# Tuning a nanobody against a RelE/ParE family toxin

The target is a bacterial RelE/ParE family toxin from a type II toxin-antitoxin system.

Target sequence: MSLPVRTTRESDEQIRQIDDWWRTNRPTAPDLFLHELTTAFEIIGDAPYIGRAYRRSPIPATRRFLLAACRYHVYYVPQTSDVIVLAVWHARRGAGPPLRVS

Starting nanobody, numbered sequentially: QVQLVESGGGLVQVGGSLRLSCVVSGSVSGIALMGWYRQAPGKRREMVADIRIFGTINYAGSVKGRFTISRDNAKKTSYLQMNNVKPEDTGVYYCRLLAPKNYWGQGTQVTVSS

All structures and binding changes here are computational predictions, with no measurement to confirm them.

## 1. What happens with Ala32 to Tyr and Asn58 to Asp?

The nanobody's Ala32, in CDR1, rests against target Leu34 and Thr38. Its Asn58, in CDR2, hydrogen-bonds to target Arg23.

Result: The mutant ranks far below its parent, the starting design. No reliable binding pose emerges. Tyrosine may be too bulky here, but either mutation could be responsible.

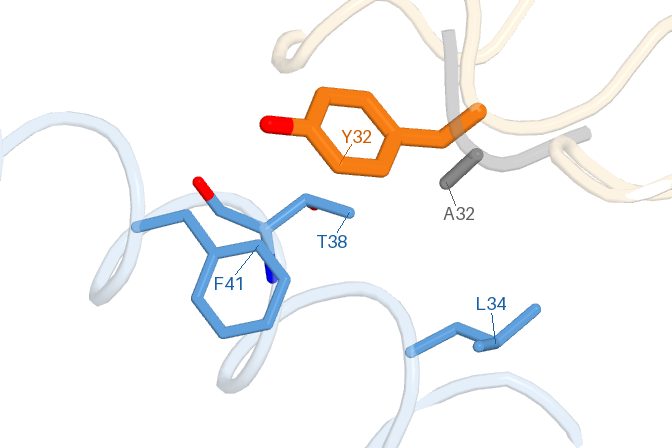
Ala32 to Tyr, overlaid on the parent's pose near target Leu34, Thr38 and Phe41, with the old side chain gray, the new one orange and target residues blue. Throughout, dashed lines are the polar contacts of just the one model drawn; the text goes by what most predictions agree on, which may be fewer bonds.

## 2. How do Arg52 to His and Ile53 to Gln fare?

In CDR2, Arg52 forms salt bridges with target Asp19 and Asp31, despite lying near positively charged Arg23. Both Arg52 and Ile53 contact target Leu34.

Result: The pair is predicted to diminish binding sharply. The model cannot place the mutant with confidence. Short, mostly uncharged histidine probably cannot bridge the aspartates, and polar glutamine may suit leucine poorly.

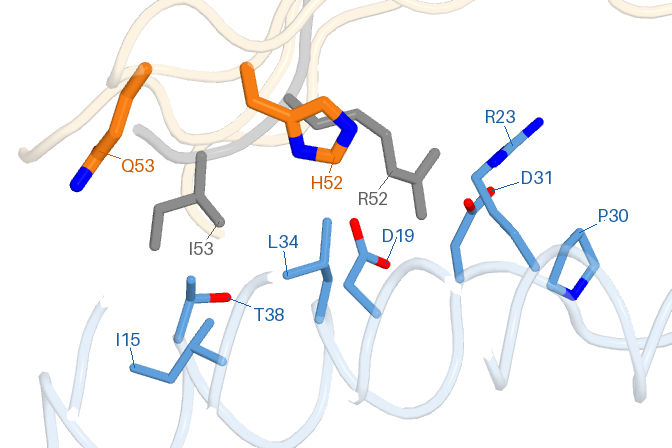
Arg52 to His and Ile53 to Gln, overlaid on the parent's pose near target Asp19, Arg23, Asp31 and Leu34.

## 3. Does Asn102 to Asp matter?

Asn102, in CDR3, has no consistent contact with the target.

Result: This mutation is predicted to be beneficial, and the mutant becomes the parent. Aspartate makes no lasting contact either, so the contacts do not explain the gain.

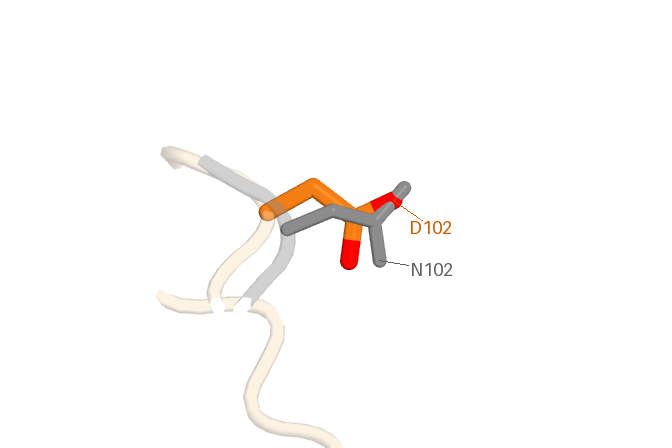
Asn102 to Asp, with no target residue close enough to draw.

## 4. What about Gly30 to Asn with Pro100 to Ala?

Gly30 in CDR1 only grazes target Thr38, while Pro100 in CDR3 lies against target Thr38, Thr39 and Glu42.

Result: The mutant ranks higher, and both mutations carry forward. Asn30 meets target Phe41 and hydrogen-bonds to Glu42, while the Ala100 backbone bonds to target His35. Nanobody Ser29 also gains a hydrogen bond to target Glu42. These polar links plausibly help, though this mutant alone cannot divide the credit.

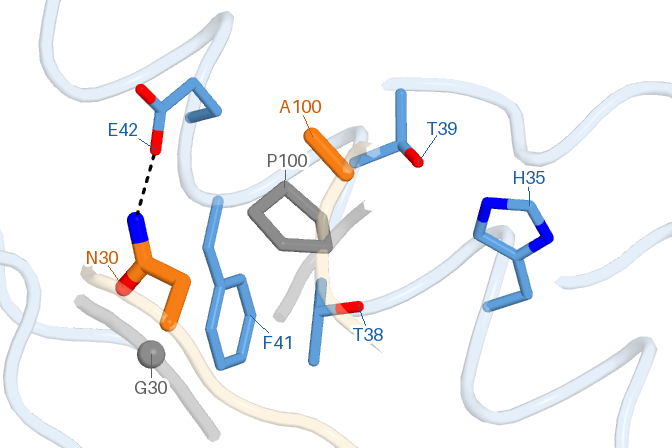
Gly30 to Asn and Pro100 to Ala, with target His35, Thr38, Thr39, Phe41 and Glu42.

## 5. What does Leu98 to Phe do?

Leu98, in CDR3, sits against target His35.

Result: Predicted binding drops steeply, and the parent stays. There is no trustworthy pose to inspect, but the larger, rigid ring may fit poorly where leucine sits.

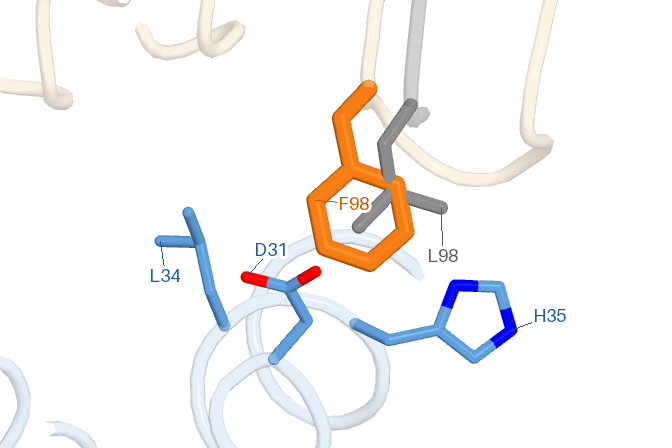
Leu98 to Phe, with target Asp31, Leu34 and His35.

## 6. How does Asn30 to Leu compare?

Asn30 contacts target Phe41 and hydrogen-bonds to Glu42.

Result: The mutant is inferior by the score. Leucine touches target Thr38 and Phe41, but its side chain cannot hydrogen-bond. The link to Glu42 appears to be worth more than extra nonpolar contact.

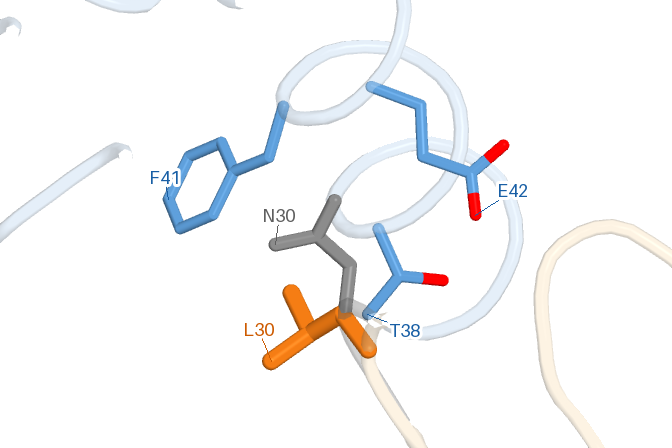
Asn30 to Leu, with target Thr38, Phe41 and Glu42.

## 7. What follows from Ala32 to Gly?

The methyl group of Ala32 faces target Leu34 and Thr38.

Result: The mutation is predicted to boost binding, giving a new parent. Glycine only brushes those residues, but its neighbors adjust. Nanobody Leu33 gains contact with target Leu34, and the Ala99 backbone switches its hydrogen bond from target His35 to Thr38. Although the bond from Ser29 to target Glu42 is lost, removing the methyl may let the loops settle better against the helix.

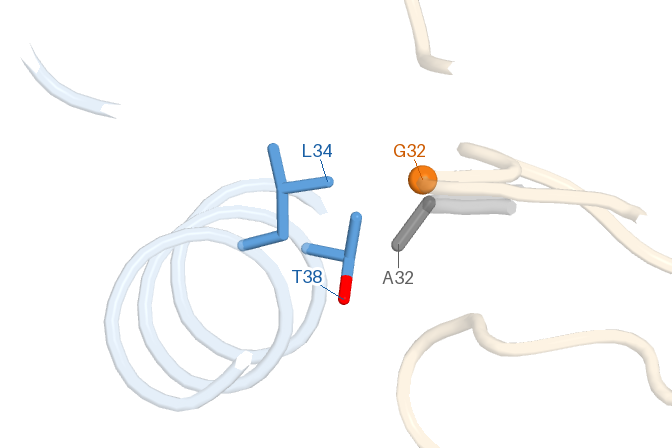
Ala32 to Gly, with target Leu34 and Thr38.

## 8. What is the effect of Ala100 to Pro?

Ala100 contacts target Glu42 and hydrogen-bonds through its backbone to His35.

Result: Restoring proline is predicted to be deleterious, so alanine stays. Proline lies against target Thr38, Thr39 and Glu42, but the His35 bond disappears, as does Ala99's bond to Thr38. Its ring probably holds the loop in a shape less suited to backbone bonding.

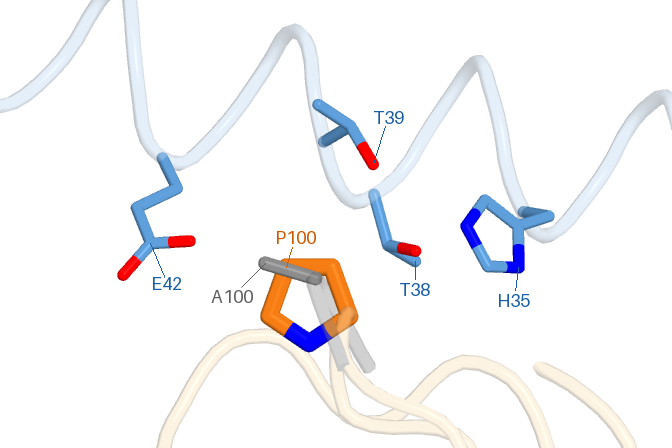
Ala100 to Pro, with target His35, Thr38, Thr39 and Glu42.

## 9. Where do Ser29 to Leu and Ile31 to Phe lead?

Both CDR1 residues are peripheral, with Ser29 skimming target Glu42 and Ile31 skimming Thr38.

Result: This mutant ranks below the parent. Leu29 just reaches target Ser2, and Phe31 remains marginal at Thr38. The added hydrophobic bulk finds little to bury itself against, though the contacts do not pinpoint the loss.

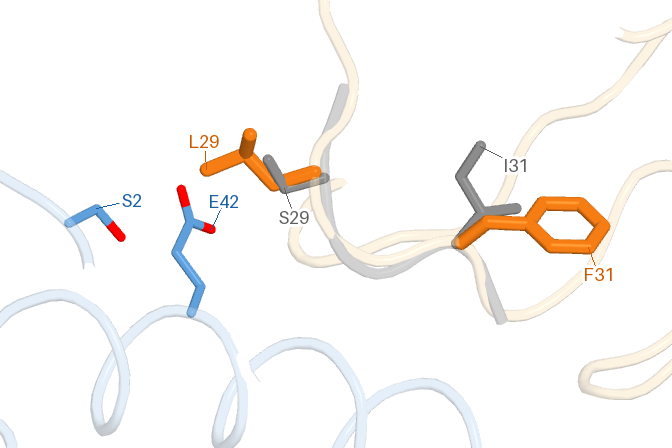
Ser29 to Leu and Ile31 to Phe, with target Ser2 and Glu42.

## 10. How does Ala99 to Tyr perform?

Ala99, in CDR3, hydrogen-bonds through its backbone to target Thr38.

Result: Tyrosine is predicted to diminish binding and is not kept. It contacts target Thr38 and Glu42, while Ala100 takes over the backbone bond to Thr38. Nanobody Asn30 loses touch with target Phe41, suggesting that the ring disturbs the neighboring loop.

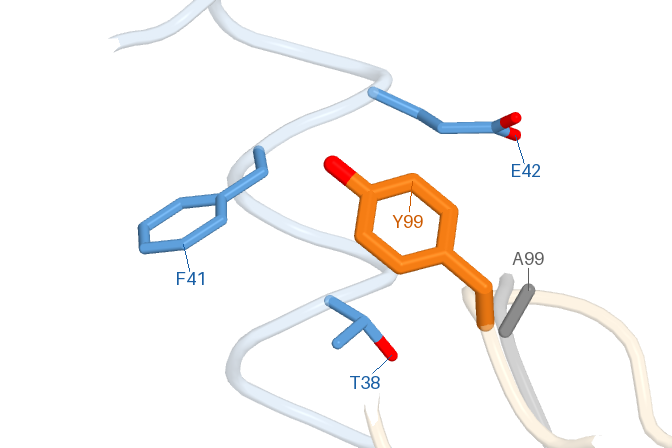
Ala99 to Tyr, with target Thr38, Phe41 and Glu42.

## 11. What comes of Leu33 to Val with Phe54 to Leu?

Leu33 in CDR1 contacts target Asp31 and Leu34. Phe54 in CDR2 spreads across target Thr7, Asp12, Ile15 and Arg16.

Result: The mutant ranks far lower, and the parent stands. Its pose is uncertain. Both side chains shrink, so either could leave a gap.

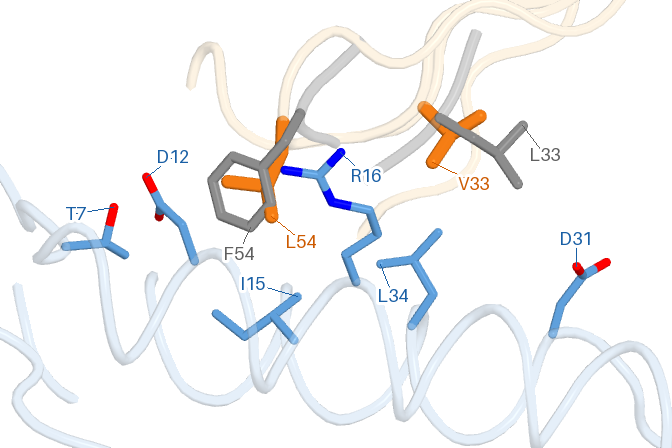
Leu33 to Val and Phe54 to Leu, with target Thr7, Asp12, Ile15, Arg16, Asp31 and Leu34.

## 12. And Leu33 to Val alone?

Only Leu33, beside target Asp31 and Leu34, changes this time.

Result: On its own, valine is predicted to be strongly deleterious. Again no dependable pose appears, perhaps because valine lacks leucine's reach. This could account for the previous result, leaving the effect of Phe54 to Leu unknown.

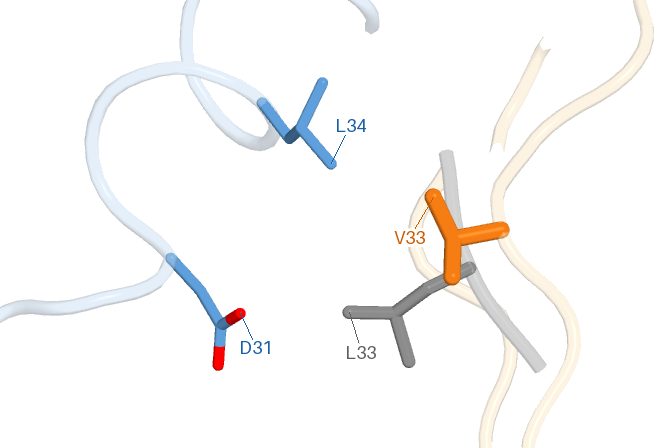
Leu33 to Val, with target Asp31 and Leu34.

## 13. What does Ala99 to Pro change?

Ala99 engages target Thr38 through a backbone hydrogen bond.

Result: The mutant is far inferior by the score. The bond survives, so the contacts do not explain the drop. Proline may restrict the shape of CDR3 unfavorably.

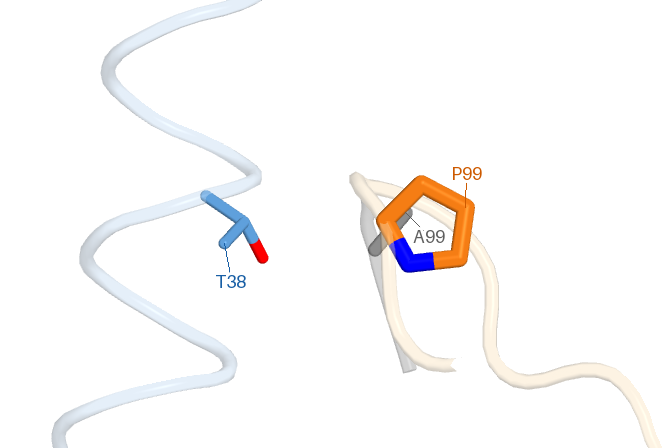
Ala99 to Pro, with target Thr38.

## 14. How does Phe54 to His play out?

The Phe54 ring covers target Thr7, Asp12, Ile15 and Arg16.

Result: The swap is predicted to be roughly neutral, and the parent is retained. Histidine keeps contact with target Ile15 and Arg16 and adds a hydrogen bond to Asp19. That may offset losing Thr7 and Asp12, along with the contacts from nanobody Leu33 and Ile53 to target Leu34.

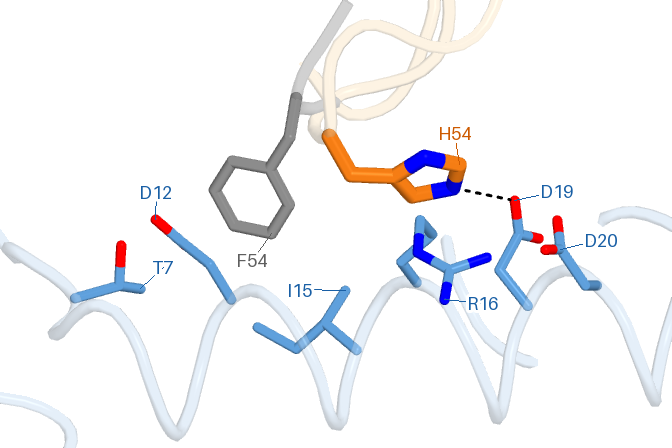
Phe54 to His, with target Thr7, Asp12, Ile15, Arg16, Asp19 and Asp20.

## 15. What happens with Leu33 to Asn?

Leu33 presents a nonpolar side chain to target Asp31 and Leu34.

Result: Asparagine ranks far below leucine. The model finds no convincing pose. Together with the valine result, this suggests that the site needs both leucine's shape and its hydrophobicity.

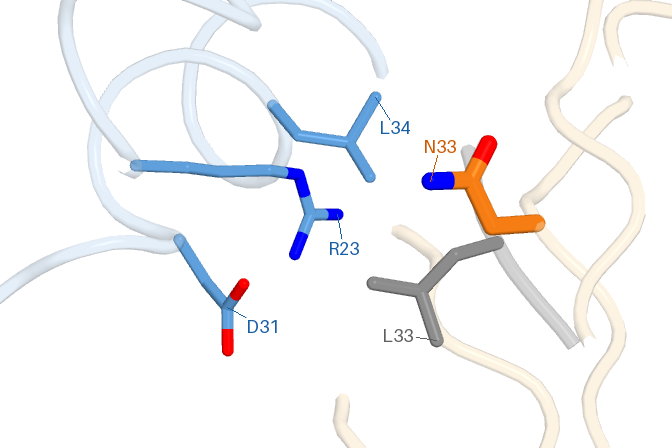
Leu33 to Asn, with target Arg23, Asp31 and Leu34.

## 16. What about Asn30 to Ile with Phe54 to Leu?

Asn30 links to target Phe41 and Glu42, while Phe54 covers the patch around target Ile15.

Result: Together they are predicted to diminish binding greatly, and neither is kept. The binding pose is unresolved. Isoleucine cannot supply asparagine's hydrogen bond and leucine lacks a flat ring, but their effects cannot be separated.

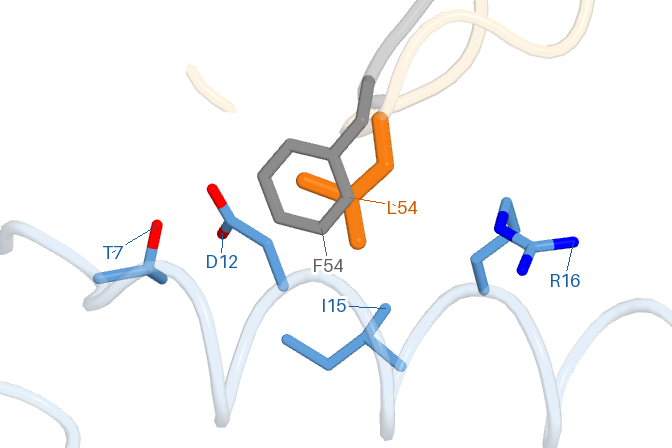
Phe54 to Leu, with target Thr7, Asp12, Ile15 and Arg16.

## 17. How do Ser29 to Lys and Thr56 to Ile compare?

Ser29 lightly touches target Glu42, and Thr56 in CDR2 just reaches target Arg16.

Result: The mutant ranks about level with the parent, which stays. Lys29 merely grazes target Ser2, while Ile56 settles against Arg16. Nanobody Ile53 gains target Ile15 and Ala100 gains a backbone bond to target Thr39, but Phe54 loses target Thr7. These shifts seem to bring no net benefit.

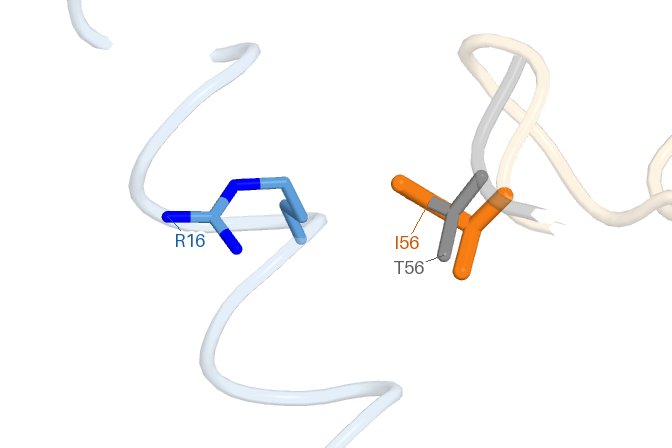
Thr56 to Ile, with target Arg16.

## 18. What does Leu98 to Phe do in this parent?

Leu98 still rests against target His35, now in a nanobody carrying Gly32.

Result: The mutation is predicted to be strongly deleterious here too. This time a pose emerges, with the ring against target Asp31, Leu34 and His35. Nanobody Leu33 loses its contact with target Asp31, suggesting that phenylalanine crowds it.

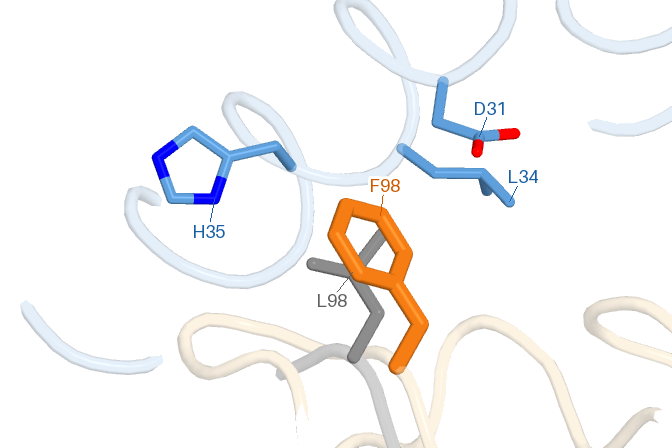
Leu98 to Phe, with target Asp31, Leu34 and His35.

## What this target wants from a binder

The best design is mutant 7, which ranks far above the start. It carries Gly30 to Asn, Ala32 to Gly, Pro100 to Ala and Asn102 to Asp, and its interface is predicted with confidence.

Final nanobody: QVQLVESGGGLVQVGGSLRLSCVVSGSVSNIGLMGWYRQAPGKRREMVADIRIFGTINYAGSVKGRFTISRDNAKKTSYLQMNNVKPEDTGVYYCRLLAAKDYWGQGTQVTVSS

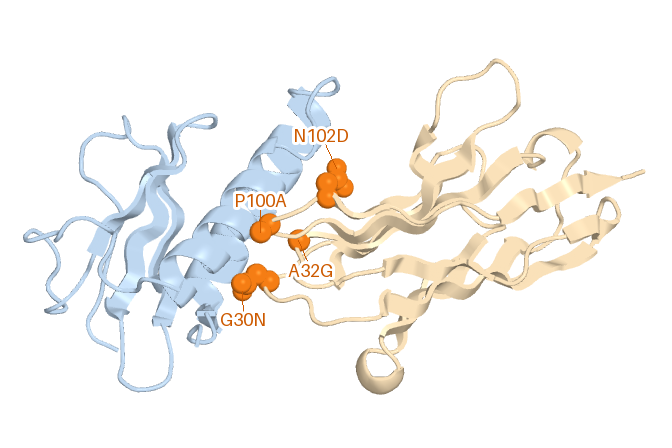
The final complex, with the target pale blue, the nanobody pale orange and side chains that differ from the start as orange spheres.

The favored design meets the target's aspartates with positive charge: nanobody Arg52 pairs with Asp19 and Asp31, and Arg96 with Asp31. Nanobody Asn58 hydrogen-bonds to target Arg23. None of these three nanobody positions is tested alone.

Around target Leu34 and His35, the predictions favor closely fitted nonpolar side chains, especially nanobody Leu33 and Leu98, with Ile53 alongside. Nanobody position 54 accepts a flat ring, phenylalanine or histidine, against target Ile15 and Arg16.

Along the target helix from His35 to Glu42, they favor small residues and hydrogen bonds: nanobody Asn30 reaching Glu42, glycine at 32, and alanines at 99 and 100 bonding through the backbone. Asp102 is favored without a visible contact.

The predictions argue against leucine at nanobody position 30, a shorter or polar residue at 33, large rings at 98 or 99, and proline at 99 or 100.